The binder covers a patch of helices, strands and loops on the Immunity protein 63 domain-containing protein from Rosistilla oblonga, a surface where acidic, basic and hydrophobic side chains lie close together. The binder is a nanobody, with residues numbered sequentially along each chain rather than by an antibody scheme. All structures and binding outcomes here are computed, not measured.

Target: MVNVDRLARLKILATSLHEAMSRYDFSDSGLNLQHFPSECCHQACKLLTMFLFDHGFTEIEKCVGSRPDDPTGEHLWIIVEGFIVDITAYQFDDTLERAIVASDSSWHTQFHGRKKQFGKEQEPLGQFVSRMKIQYASFYEELKQEASRIATE

Starting nanobody, the current lead at the outset: QVKLEESGGGSVQAGGSLRLSCAASGHTYDDYVMGWFRQVPGKEREGVARISTEDGDTWYADSVRDRFTISQDNAKNTVYLQMNSLKLEDTAIYYCTLYPRGSSFKGRRNYVWGQGTQVTVSS

Does changing D to F at position 57 in CDR2, together with Y to R at position 99 in CDR3, compromise recognition of the target?

Prediction: Yes, severely, and both changes are dropped. The binder's D57 forms salt bridges with the target's R114 and K116, while its Y99 only grazes the target's T72. Phenylalanine cannot pair with those charges, which may contribute. However, the variant has no reliable modelled pose, and this trial cannot separate the changes.

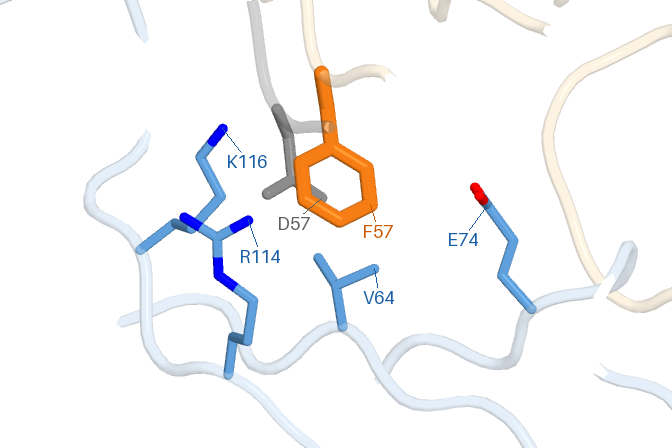
D to F at position 57, with the old side chain gray, the new one orange and target residues V64, E74, R114 and K116 blue. Dashes in these pictures mark polar contacts in a single prediction; the description keeps to bonds found in a majority of the models.

In which direction does D to N at position 31 in CDR1 push binding?

Prediction: Downward, so the aspartate stays. Both side chains rest against the target's H42, but the salt bridge to the target's K46 becomes a hydrogen bond. Because asparagine is nearly the same shape, the missing negative charge is the likely cause. New polar contacts elsewhere do not make up for it.

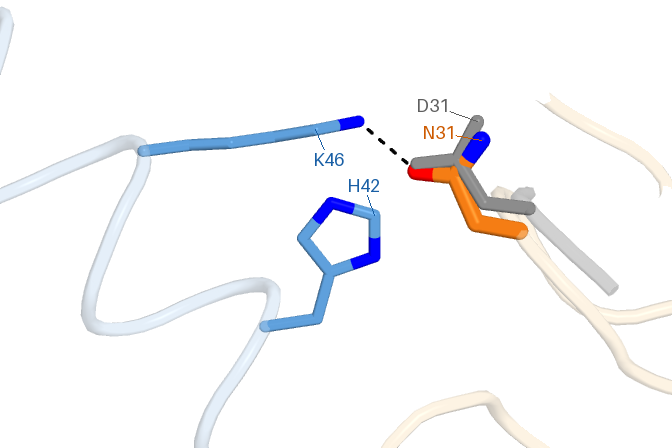
D to N at position 31, with target H42 and K46.

Assess whether R to Y at position 101 and N to S at position 110, both in CDR3, damage binding.

Prediction: They don't; binding improves, and this trial becomes the current lead. The binder's R101 pairs with the target's E74 but also sits near its positively charged K62 and R114. Tyrosine gives up both the attraction and the repulsion, and lies against the target's H42 and L76. Meanwhile, the binder's S110 hydrogen-bonds to the target's E39 through backbone and side chain, where asparagine hardly reaches it. Either change could explain the gain.

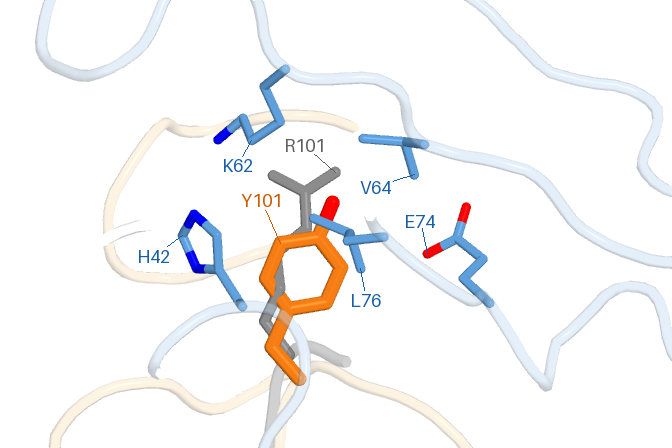
R to Y at position 101, with target H42, K62, V64, E74 and L76.

Does S to T at position 104 in CDR3 compromise recognition?

Prediction: No, recognition is essentially unaffected, and the change is not kept. Serine brushes the target's Q91 and F92, whereas threonine, with its extra methyl group, settles against F92. New hydrogen bonds appear in CDR3 while CDR2 loses salt bridges to the target's K46 and K62, so gains and losses may cancel.

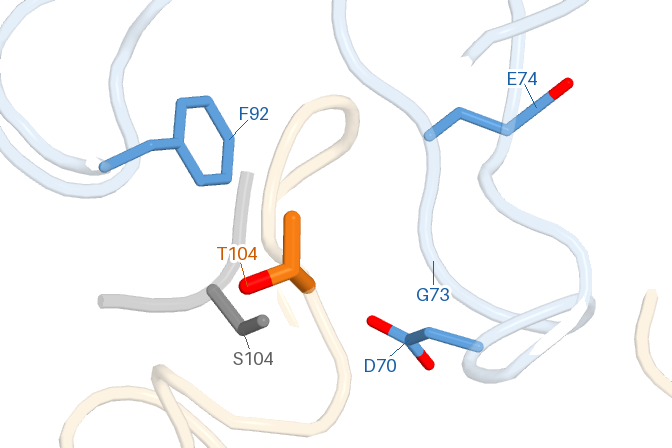
S to T at position 104, with target D70, G73, E74 and F92.

In which direction do F to L at position 105 and Y to W at position 111, both in CDR3, push binding?

Prediction: Nowhere; it stays put, and so does the current lead. The binder's F105 leans on the target's Q91, while leucine meets R67, D70 and G73 instead. At binder position 111, either aromatic ring only skims the target around T72. Even a new salt bridge from the binder's R109 to the target's E39 brings no net benefit.

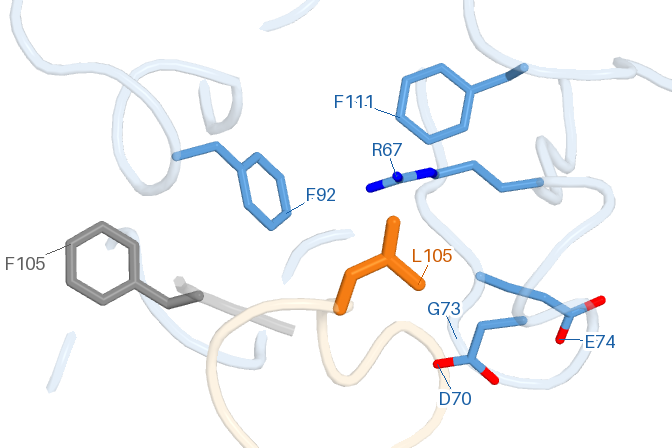
F to L at position 105, with the old binder laid onto the new pose beside target R67, D70, G73 and F92.

Assess whether Y to T at position 29 in CDR1 damages binding.

Prediction: It doesn't; binding is stable, and the change is set aside. Tyrosine rests on the target's N32, and the shorter threonine finds no lasting partner. A contact that can vanish at so little cost probably contributes little.

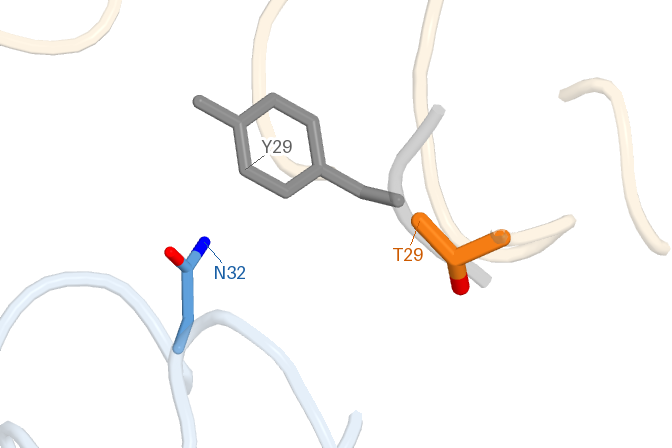
Y to T at position 29, with target N32.

Does F to L at position 105, this time alone, compromise recognition?

Prediction: No, recognition is about the same, and the current lead keeps its phenylalanine. Leucine again trades the target's Q91 for the loop around R67 and D70. This CDR3 position appears to accept either hydrophobic side chain, with no particular need for a ring.

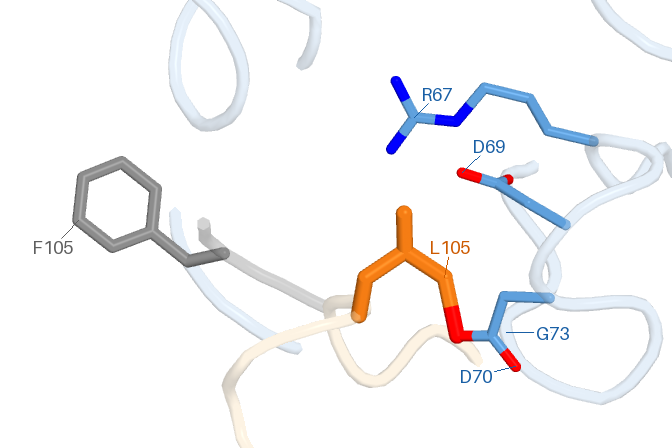
F to L at position 105, with the old binder laid onto the new pose beside target R67, D69, D70 and G73.

In which direction do G to M at position 102 and S to W at position 103, both in CDR3, push binding?

Prediction: Steeply downward, and neither is retained. The binder's G102 lies lightly against the target's C41, E74 and L76. Its S103 touches the target's F92 and makes a backbone-to-backbone hydrogen bond with E74. Such a close approach probably leaves little room for bulk, although with no trustworthy pose for the variant, neither change can be singled out.

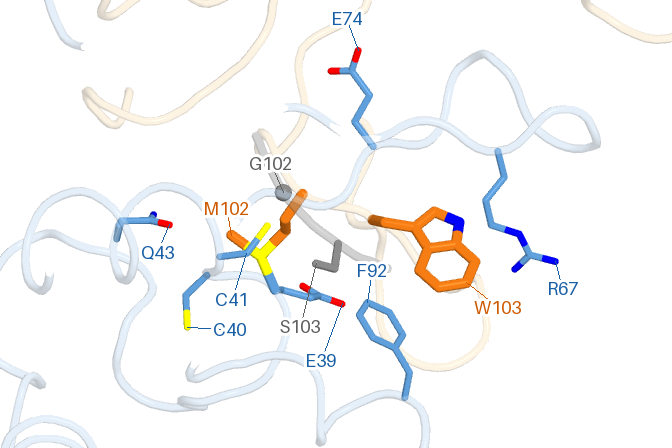
G to M at position 102 and S to W at position 103, with target E39, C41, E74 and F92.

Assess whether D to R at position 55 in CDR2 damages binding.

Prediction: It does; binding suffers badly, and the change is discarded. The binder's D55 forms salt bridges with the target's K62 and K116. Arginine instead puts a positive charge beside K116, while hydrogen-bonding to the target's backbone at Q117 and G119. Turning attraction into repulsion seems to cost far more than those bonds return.

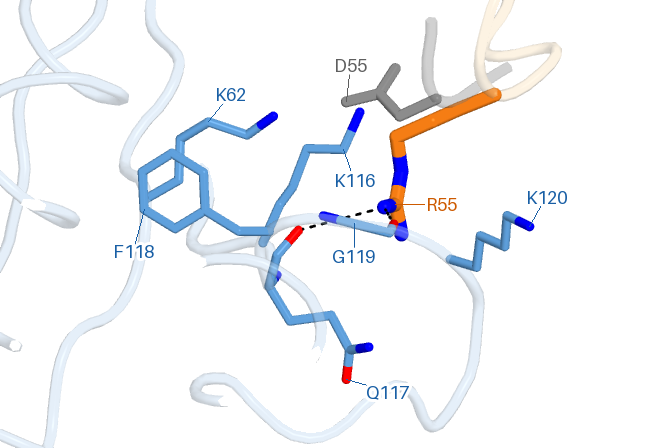
D to R at position 55, with target K62, K116, Q117 and G119.

Do R to K at position 109 and S to N at position 110, both in CDR3, compromise recognition?

Prediction: No, recognition holds about level, and the current lead is unchanged. The binder's R109 has only glancing contacts near the target's E39 and T72, and lysine keeps no steady ones. Restoring asparagine at position 110 removes the hydrogen bonds to E39 with little apparent cost. This suggests that tyrosine at position 101 supplies most of the earlier gain, though the accompanying lysine leaves some doubt.

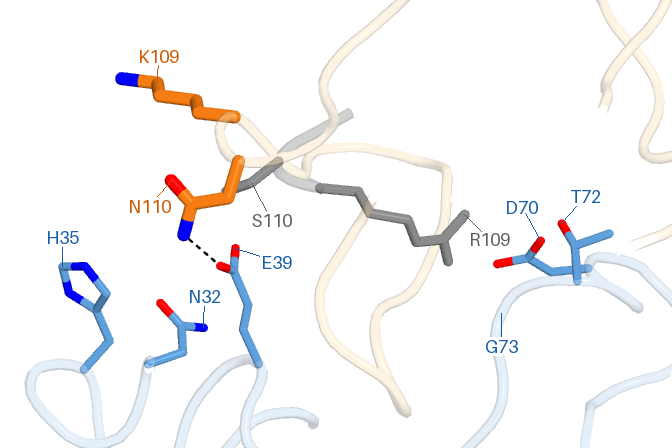
R to K at position 109 and S to N at position 110, with target N32, E39, D70 and T72.

In which direction do Y to R at position 99 and G to F at position 107, both in CDR3, push binding?

Prediction: Upward, and this trial becomes the current lead. Where tyrosine only grazes the target's T72, the binder's R99 hydrogen-bonds to that residue's backbone and forms a salt bridge with E74. The binder's F107 meets the target's F92, adding aromatic contact where glycine offers none. The pose also shifts, and neither change can claim the credit alone. Since R99 is accommodated here, suspicion in the first trial falls more on position 57, although the surrounding sequence now differs.

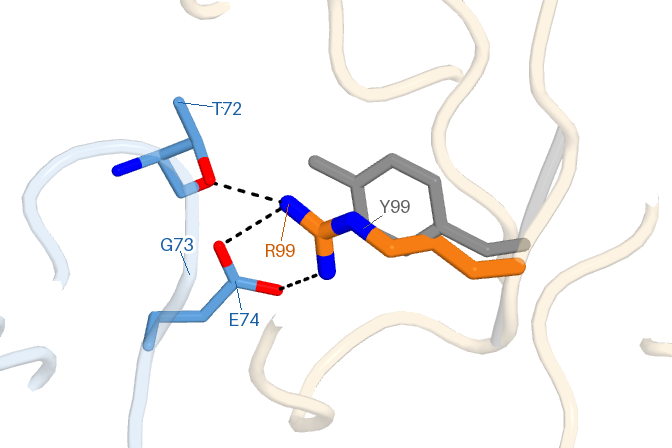
Y to R at position 99, with target T72, G73 and E74.

Assess whether V to N at position 33 in CDR1 damages binding.

Prediction: It does; binding suffers, and valine stays. Valine hardly touches the target's E74, while asparagine hydrogen-bonds to it. Elsewhere, the binder's E54 leaves the target's H42, and the backbone of its F105 loses a hydrogen bond to the target's D70. The new bond may not repay these losses or the cost of shedding water, but the contacts do not settle the cause.

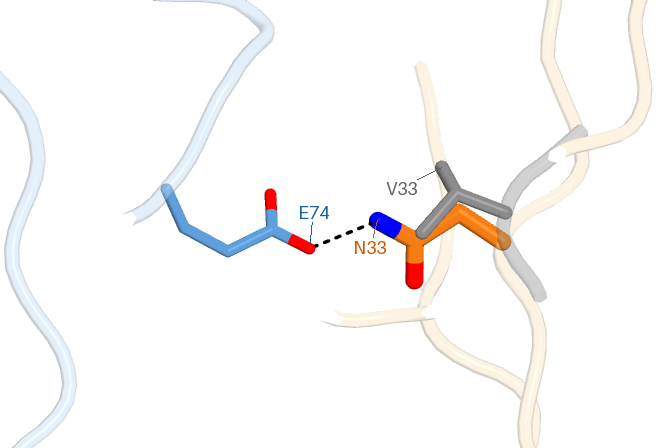
V to N at position 33, with target E74.

Does S to T at position 104, now beside R99 and F107 in CDR3, compromise recognition?

Prediction: No, recognition improves, and the change joins the current lead. In this pose serine hydrogen-bonds to the target's D70, whereas threonine fits against G73 and E74, and the binder's K106 closes onto D70. The same change is neutral in the earlier trial, so its value probably depends on how the loop is seated.

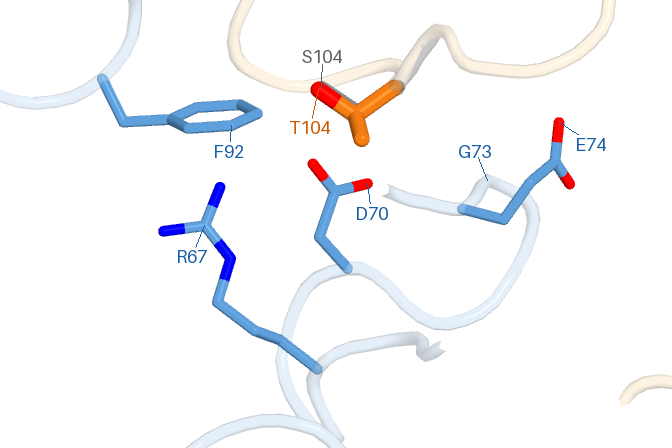
S to T at position 104, with target D70, G73 and E74.

In which direction does Y to I at position 101 in CDR3 push binding?

Prediction: Sharply downward, so tyrosine is kept. Isoleucine still touches the target's H42 and L76 but loses E74. Hydrogen bonds from the binder's D31 to the target's H42, and from its R50 to the target's T72 backbone, also disappear. Being uncharged and hydrophobic seems insufficient here; the long, flat ring may brace the neighboring contacts.

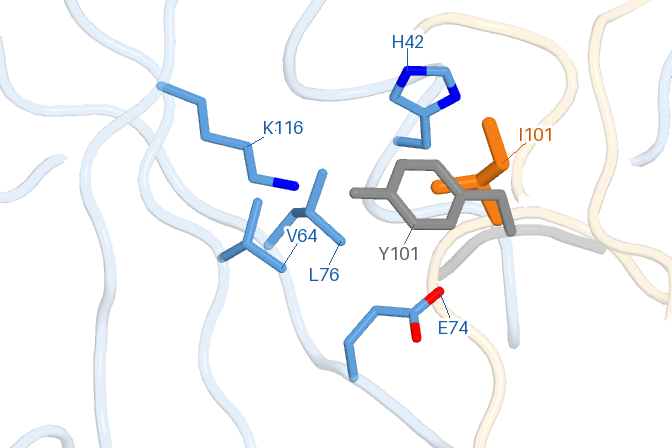
Y to I at position 101, with target H42, E74 and L76.

Assess whether D to H at position 31 in CDR1 and F to I at position 107 in CDR3 damage binding.

Prediction: They do; binding suffers greatly, and both are dropped. Histidine touches the target's H42 but loses aspartate's hydrogen bond to it and the salt bridge to K46. Isoleucine lies against the target's E39 instead of F92. The result fits the earlier cost of removing the charge at position 31, though losing the aromatic contact may also matter.

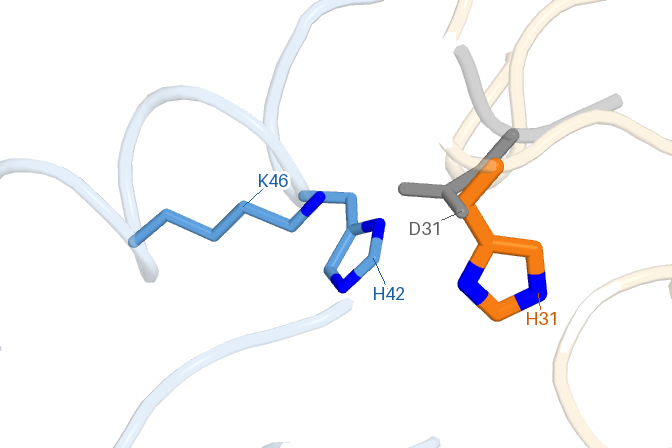
D to H at position 31, with target H42 and K46.

The best design overall carries Y to R at position 99, R to Y at position 101, S to T at position 104, G to F at position 107 and N to S at position 110. It is predicted to bind far better than the starting nanobody, and its interface is modelled with confidence.

Final design: QVKLEESGGGSVQAGGSLRLSCAASGHTYDDYVMGWFRQVPGKEREGVARISTEDGDTWYADSVRDRFTISQDNAKNTVYLQMNSLKLEDTAIYYCTLRPYGSTFKFRRSYVWGQGTQVTVSS

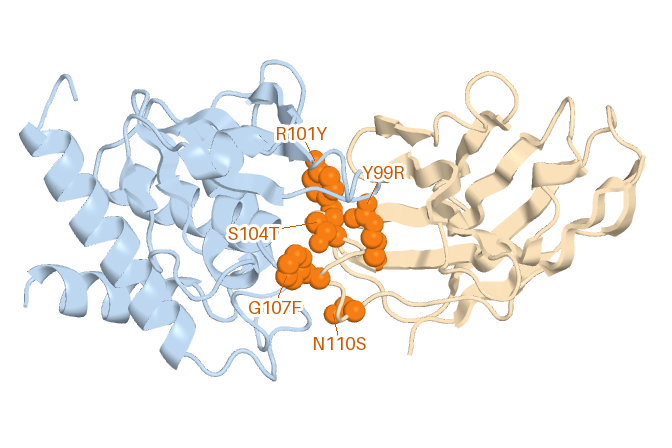
The final complex, with the target pale blue, the binder pale orange and side chains that differ from the start as orange spheres.

For this target, the predictions favor acidic side chains facing its basic ones: binder D31 against K46, and binder D55 and, less certainly, D57 against K116 and R114. They favor a CDR3 fitted closely around the target's E74, with tyrosine at position 101 spanning H42, E74 and L76, and probably small residues at 102 and 103. Arginine at 99 for the target's E74 and phenylalanine at 107 for its F92 are favored as a pair, and with them comes threonine at 104. Binder positions 29, 105 and 109 to 111 look more forgiving. The predictions argue against neutralizing or reversing the acidic positions, replacing the ring at 101 with isoleucine, crowding 102 and 103 together, or exchanging valine for asparagine at 33.